Designing a nanobody against a ClbS/DfsB family protein

This site on a ClbS/DfsB family four-helix bundle protein from Achromobacter poses a problem of mixed chemistry. Aromatic and aliphatic side chains lie among arginines, a lysine and acidic residues, so a binder must cover greasy surface without stranding charges away from water.

Target sequence: MKLPASRQELLHNICNRHRQFRIEAATIRASLYRKTAEVGHAHRLRIDAATVLIDVMLWNTMILQLAAAGTRGAGAPYYSREAILDRVGRLTHPFRRNFTGSTLHNLHELTRLGQERVVGCVARHSDAALFAPSGERAETLGGQLQIFTGVAYANALSKLRAWKQAV

Starting nanobody: QVQLVETGGGLVQPGGSLRLSCAASGFDIEYNDMGWARQVPGKGLEWVSRIDIDGYTDYQDSVKGRFTISRDNAKSTVYLQMNSLKPEDTAVYYCAKRDIFFDYERPLWGQGTQVTVSS

Predicted structure:
């Protein structure tokens, strides 16, 4: 993964990846959006289109919480990627349960709102705050933002494409 | 269709070298954690090496300094350079991908390639 060189590059990447995801998501058929299908070669990857949209919300929500913790004046928190992934794993089923009854329209709106919050969050941070390395791996808040937004959107797009082929 | 295909295995003498390749298709390796595992005869599957989406690498202690994992995102390929090979390295080597956004603890495996280190 290429780390963005600036806040402006990060925002561009996030918005571009979200747009590509939205184009793909726009053709989810409302009659099928909750139909599960096996995506990928591992049969334990059974999802529906609703779940893909819900998970995008989870990933955006989690990174927004991380960014908010860093702005409380205690210094930039260090969150290892392993700790972030463990937390996401623990929250996945409760989060999906909370949105299980959502209409496709509401899921589209919620993913749009999540991305708007991400853009606002990034815009409020300086380059120094986003790209200062910390910890042994030299992780940055900007790098984590890119993973749980732009990369997450690219992953979700791939899952939607595979789901459409399988339903 | 997501697919991982390993090549580069074979028979080599102790102290020799091999370079394994893993060709990926159906997904973008740039946005995936990638790695190698091996099935040693008579034993379970064990992790050998990984390369995360941010470029961080890690190795099983028994191969540190001898094995090097790398990735070429433009060619959708992951490599394992294996130097100073020992009979203990004899195994079927599997490429793996881990989806950070779904079931991260359950990697997808390739078909494997046999490495045999024998005099």

Numbering is sequential along each chain, not by an antibody scheme. Every structure and outcome here is computed, and none is measured.

The starting nanobody, our first lead, meets the target mainly through its loops: CDR1 around position 31, CDR2 around 53 and CDR3 around 101. Each variant is built on the current lead and compared with it.

1. Note on tyrosine 56 to aspartate with proline 107 to histidine: predicted binding goes down sharply. In the lead, Tyr56 of CDR2 rests against target Arg137, and the backbone of Pro107 in CDR3 hydrogen-bonds to target Arg44. The variant cannot be placed reliably. Losing either the aromatic face or proline's rigidity could be responsible.

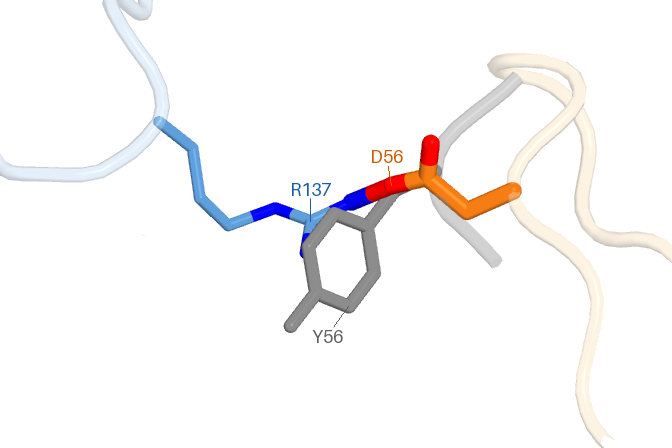
Tyrosine 56 to aspartate beside target Arg137, with the old side chain gray, the new one orange and the target blue. The close-ups each come from a single predicted structure, whose polar contacts are dashed; the text counts only contacts that most of the models share.

2. The variant phenylalanine 101 to tyrosine is predicted to be strongly affinity-lowering. Phe101 of CDR3 nestles among target Trp59, Ile147, Phe148, Val151, Ala152 and Asn155. Tyrosine adds only a hydroxyl, yet no dependable complex emerges. This mostly nonpolar pocket probably lacks room or a suitable partner for that group.

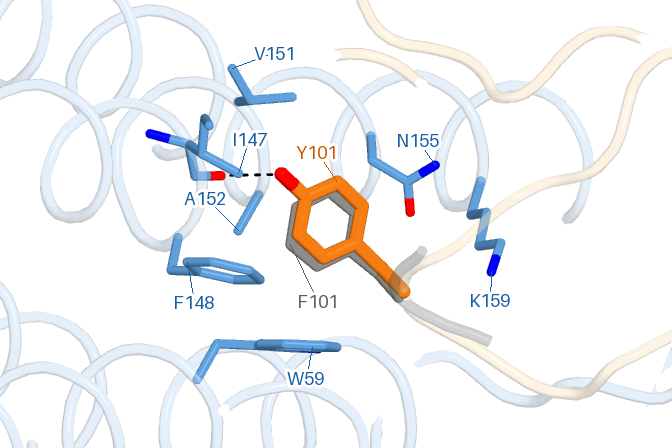
Phenylalanine 101 to tyrosine among target Trp59, Ile147, Phe148 and Asn155.

3. Our model suggests that tyrosine 56 to serine with phenylalanine 102 to isoleucine hinders recognition of the target. The swaps remove the rings that lie against target Arg137 and, from CDR3, against target Leu45 and Ile47. Smaller side chains may cover these surfaces poorly, but their placement is uncertain and their effects cannot be separated.

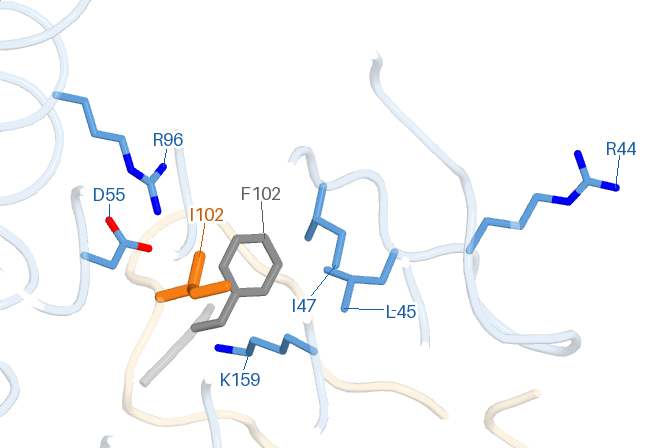
Phenylalanine 102 to isoleucine near target Arg44, Leu45 and Ile47.

4. The variant with tyrosine 31 to tryptophan and phenylalanine 101 to isoleucine is dropped, as it is predicted to bind worse. Tyr31 of CDR1 hydrogen-bonds to target Arg17 and also touches target Val151 and Ala154. The new contacts are unresolved. Tryptophan lacks the hydroxyl, and branched isoleucine may fit the pocket less well than a flat ring.

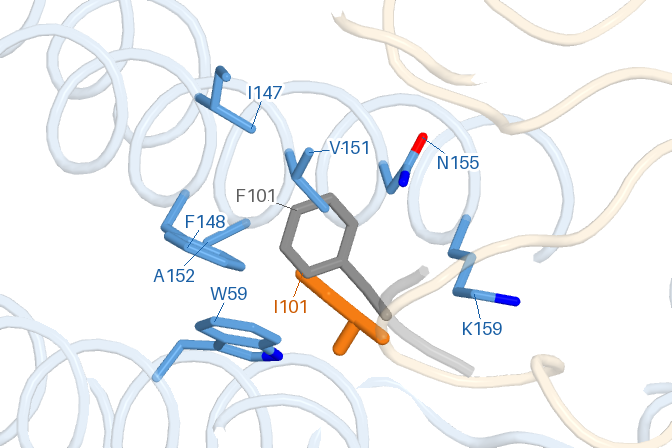
Phenylalanine 101 to isoleucine among target Trp59, Phe148, Val151 and Ala152.

5. Here tyrosine 104 to arginine is examined. Predicted binding is enhanced by it. Both side chains reach from CDR3 to target Leu85, while binder Phe102 leaves target Ile47 for Trp59 and Asn155. Arginine may suit the nearby acidic target residues Glu82 and Asp86, although no salt bridge appears. This variant becomes the current lead.

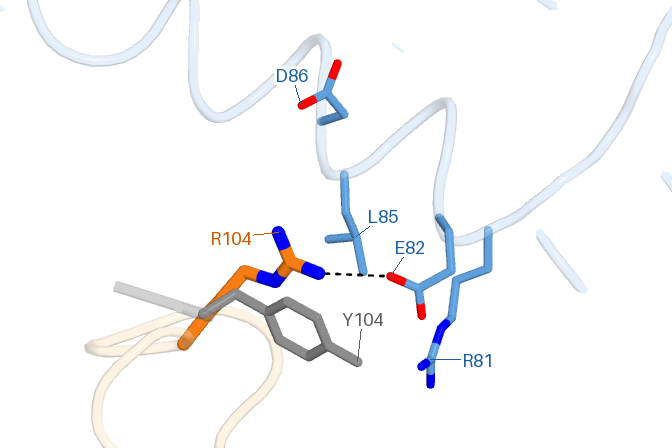
Tyrosine 104 to arginine beside target Arg81, Glu82, Leu85 and Asp86.

6. According to the prediction, phenylalanine 101 to tryptophan with arginine 104 to methionine makes the binder much worse at holding the target. No trustworthy arrangement is found. The larger ring may crowd the pocket at target Trp59, and methionine removes the positive charge just introduced beside target Leu85.

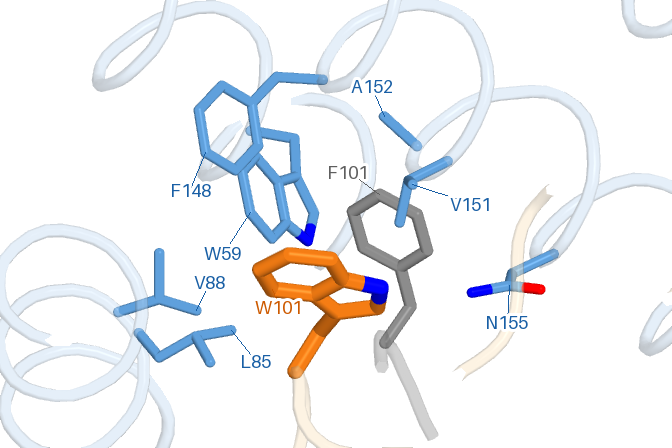
Phenylalanine 101 to tryptophan among target Trp59, Leu85, Val88 and Phe148.

7. Note on arginine 98 to leucine with arginine 104 to tyrosine: computed binding falls steeply. Arg98 of CDR3 sits near target Arg81, so leucine should relieve a repulsion, yet the variant has no well-defined position on the target. Restoring Tyr104 undoes the earlier helpful swap, and Arg98 may also support the loop's shape.

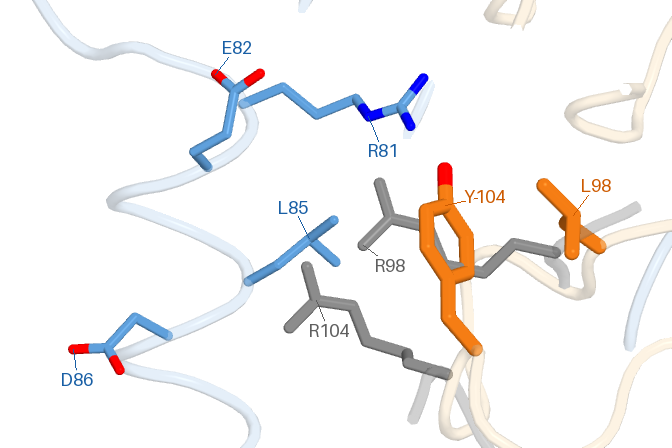
Arginine 104 to tyrosine and arginine 98 to leucine near target Arg81, Glu82 and Leu85.

8. The variant combining phenylalanine 101 to leucine and aspartate 103 to tyrosine is modelled as affinity-lowering. Leu101 still touches target Trp59, Phe148 and Ala152 and adds a backbone hydrogen bond to Trp59, but loses target Ile147, Val151 and Asn155. Tyr103 gives up aspartate's salt bridge to target Arg44 and finds no lasting partner. The binder shifts, and new polar contacts with target Asn155 and Arg81 apparently fail to compensate.

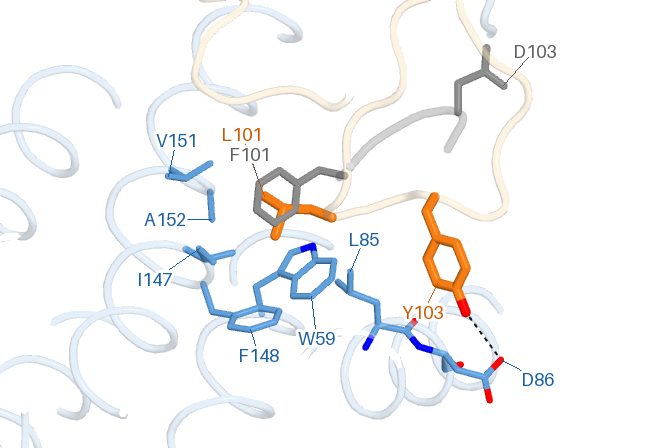
Phenylalanine 101 to leucine and aspartate 103 to tyrosine with target Trp59, Leu85, Phe148 and Ala152.

9. Our model suggests that glutamate 30 to tyrosine with aspartate 99 to leucine severely hinders recognition. Glu30 of CDR1 pairs with target Arg17, while Asp99 of CDR3 pairs with target Lys159 and hydrogen-bonds to target Asn155. Neither replacement can form a salt bridge, a plausible reason why no convincing complex results.

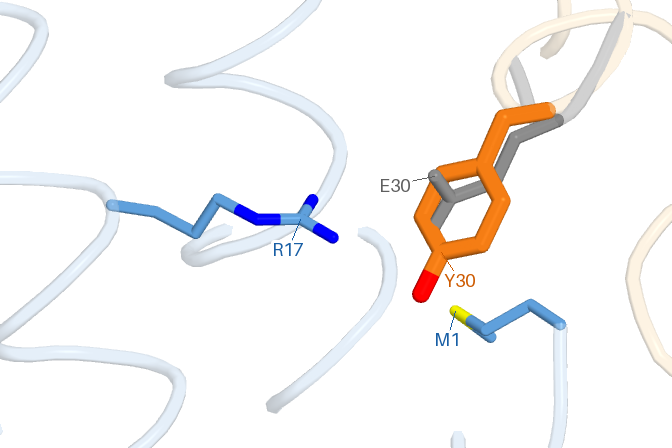
Glutamate 30 to tyrosine, laid onto the earlier design's pose, near target Met1 and Arg17.

10. The variant with glutamate 30 to aspartate and isoleucine 53 to leucine is a keeper, predicted to bind better. The shorter Asp30 trades the salt bridge with target Arg17 for contact with target Met1, including a hydrogen bond to its backbone. Leu53 of CDR2 retains a backbone-to-backbone bond with Met1 and moves its packing from target Val151 to Ile147. Either adjustment may improve the fit, and both enter the current lead.

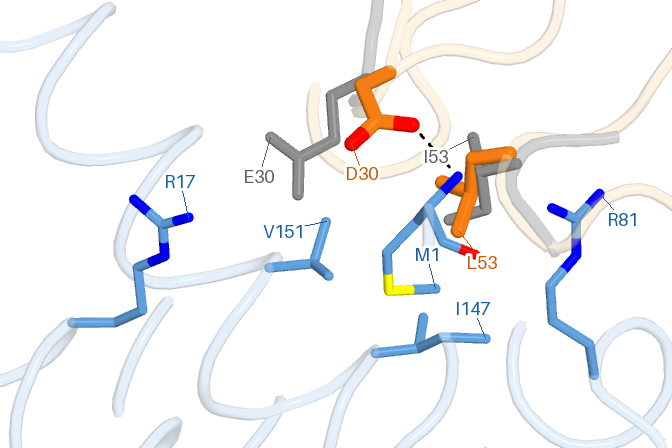
Isoleucine 53 to leucine and glutamate 30 to aspartate with target Met1, Arg17, Ile147 and Val151.

11. Here tyrosine 31 to glutamine and leucine 53 to glutamine are examined together. Expected binding is greatly diminished. In the lead, Tyr31 lies against target Met1, Arg17, Val151 and Ala154, and Leu53 against target Ile147. Flexible amides probably suit this largely nonpolar surface poorly, though their own contacts cannot be established.

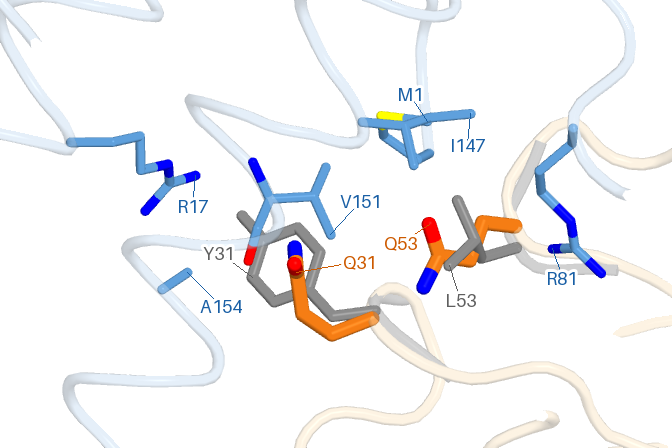
Tyrosine 31 and leucine 53 to glutamine, laid onto the earlier design's pose, near target Met1, Arg17 and Ile147.

12. According to the prediction, leucine 53 to glutamine with leucine 108 to histidine makes the binder far worse at holding the target. Its docking becomes uncertain. Leu108 of CDR3 has no persistent contact in this lead, so suspicion falls on placing a polar group against target Ile147, although the histidine may also contribute.

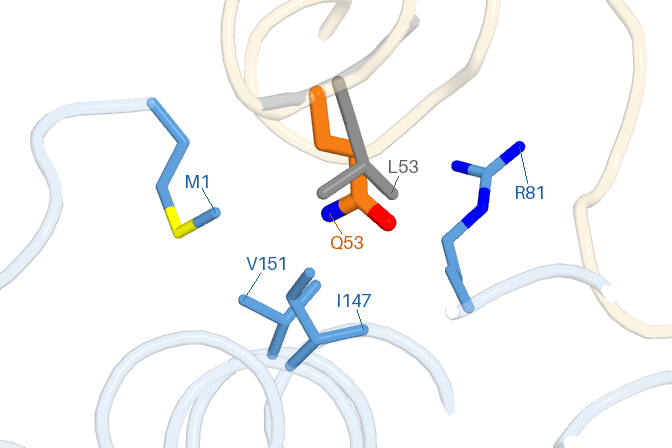
Leucine 53 to glutamine, laid onto the earlier design's pose, near target Met1, Ile147 and Val151.

13. Note on aspartate 54 to leucine: predicted binding goes down. This CDR2 swap removes a negative charge near target Glu139 and adds packing against target Leu3 and Ile147. Among other changes, binder Arg104 gains a salt bridge to target Glu82, and binder Tyr31 loses target Ala154. The contacts look mostly favorable and do not explain the decline.

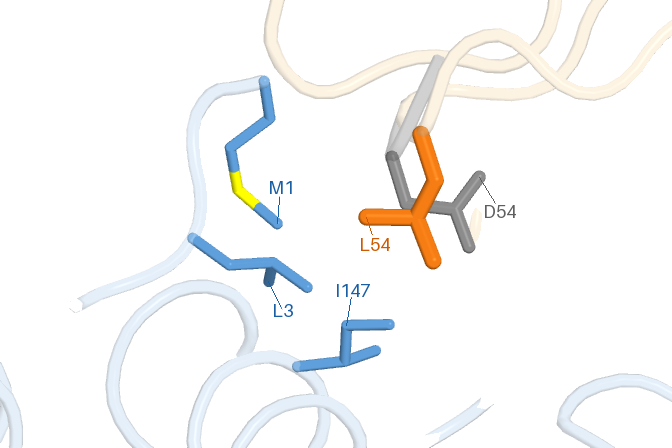
Aspartate 54 to leucine beside target Met1, Leu3 and Ile147.

14. The variant pairing tyrosine 56 to aspartate with aspartate 99 to glutamate is computed to be strongly affinity-lowering. No reliable geometry emerges. Glutamate keeps the charge, but its extra methylene may misalign it with target Asn155 and Lys159. The missing ring against target Arg137 is an equally possible cause.

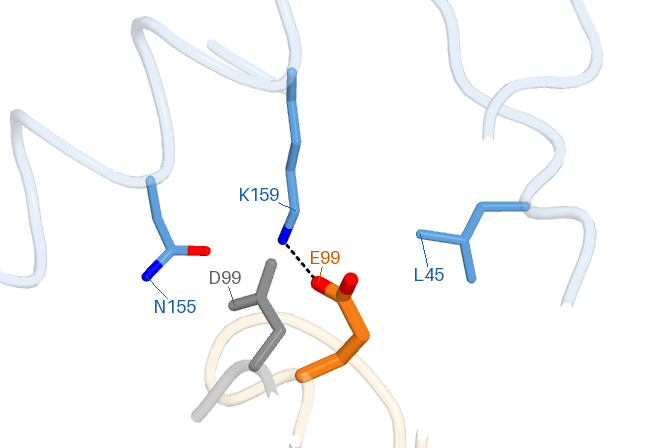
Aspartate 99 to glutamate near target Leu45, Asn155 and Lys159.

15. Our model suggests that aspartate 30 to glutamate with aspartate 99 to leucine greatly hinders recognition. Where the variant sits is unclear. Glutamate may forfeit the contact with target Met1, but earlier leads tolerate it, so losing the bonds from Asp99 to target Asn155 and Lys159 seems the likelier cost.

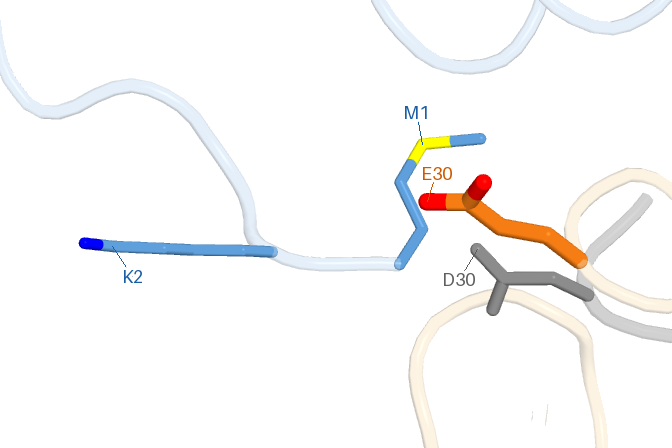
Aspartate 30 to glutamate beside target Met1 and Lys2.

16. The variant with aspartate 52 to glutamate and aspartate 54 to leucine is a keeper, expected to bind better. Glu52 of CDR2 preserves the salt bridges to target Arg81 and Arg137, while Leu54 covers target Met1, Gly143 and Ile147. Binder Phe102 regains target Ile47, and binder Arg104 pairs with target Glu82. Since Leu54 alone is unfavorable, the longer acid may let it settle differently while keeping the bridges intact. Glu52 is not tested alone, and both swaps join the current lead.

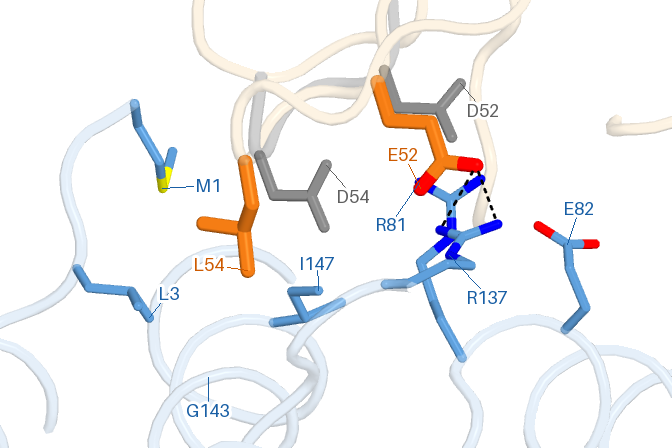
Aspartate 52 to glutamate and aspartate 54 to leucine with target Met1, Arg81, Arg137, Gly143 and Ile147.

17. Here tyrosine 31 to tryptophan and leucine 108 to glutamine are examined. Modelled binding is sharply diminished. Trp31 keeps tyrosine's packing and adds target Val151, but loses the hydrogen bond to target Arg17. Gln108 touches target His41, as Leu108 does in this lead. Binder Phe102 also loses target Trp59, and binder Arg106 its bond to the backbone of target Arg44. These losses may explain the drop, but neither swap is isolated.

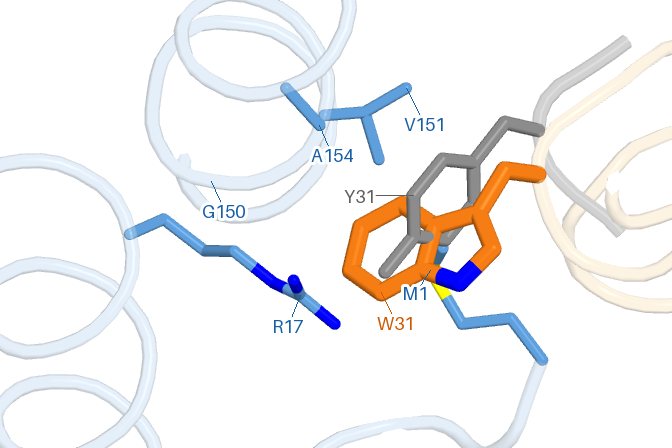
Tyrosine 31 to tryptophan among target Met1, Arg17, Val151 and Ala154.

The best design overall is variant 16, predicted to bind far better than the start, with a confidently modelled interface. It carries glutamate 30 to aspartate, aspartate 52 to glutamate, isoleucine 53 to leucine, aspartate 54 to leucine and tyrosine 104 to arginine.

Final sequence: QVQLVETGGGLVQPGGSLRLSCAASGFDIDYNDMGWARQVPGKGLEWVSRIELLGYTDYQDSVKGRFTISRDNAKSTVYLQMNSLKPEDTAVYYCAKRDIFFDRERPLWGQGTQVTVSS

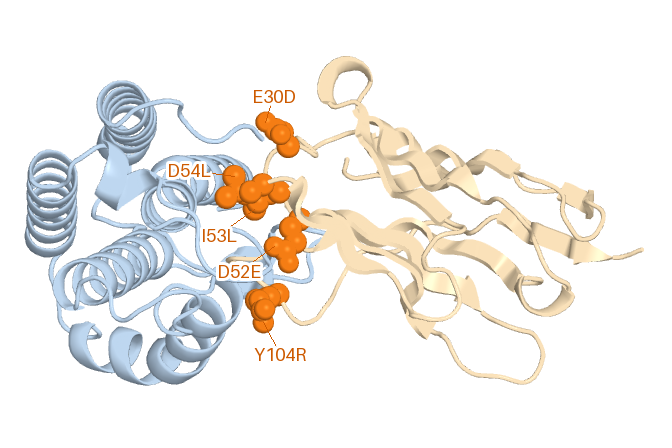
The whole final complex, with the target pale blue, the binder pale orange and side chains that differ from the start as orange spheres.

The predictions favor a nonpolar core surrounded by well-placed charges. At its center, binder Phe101 fills the pocket lined by target Trp59 and Phe148, and Phe102 covers target Leu45 and Ile47. Binder Leu53 and Leu54 meet target Met1 and Ile147, with Leu54 favored only alongside Glu52.

Around that core, they favor acids facing the target's basic residues: Asp99 for target Lys159, and Glu52 for target Arg81 and Arg137. Binder Arg104 suits target Glu82 and Leu85, Asp30 suits the backbone of target Met1, and Tyr31 and Tyr56 offer rings to target Arg17 and Arg137.

The clearest thing to avoid is a hydroxyl on the ring at binder position 101. On the less direct evidence of paired swaps, the predictions also disfavor resizing that side chain, putting glutamine at 53, and replacing Tyr31, Tyr56 or Asp99.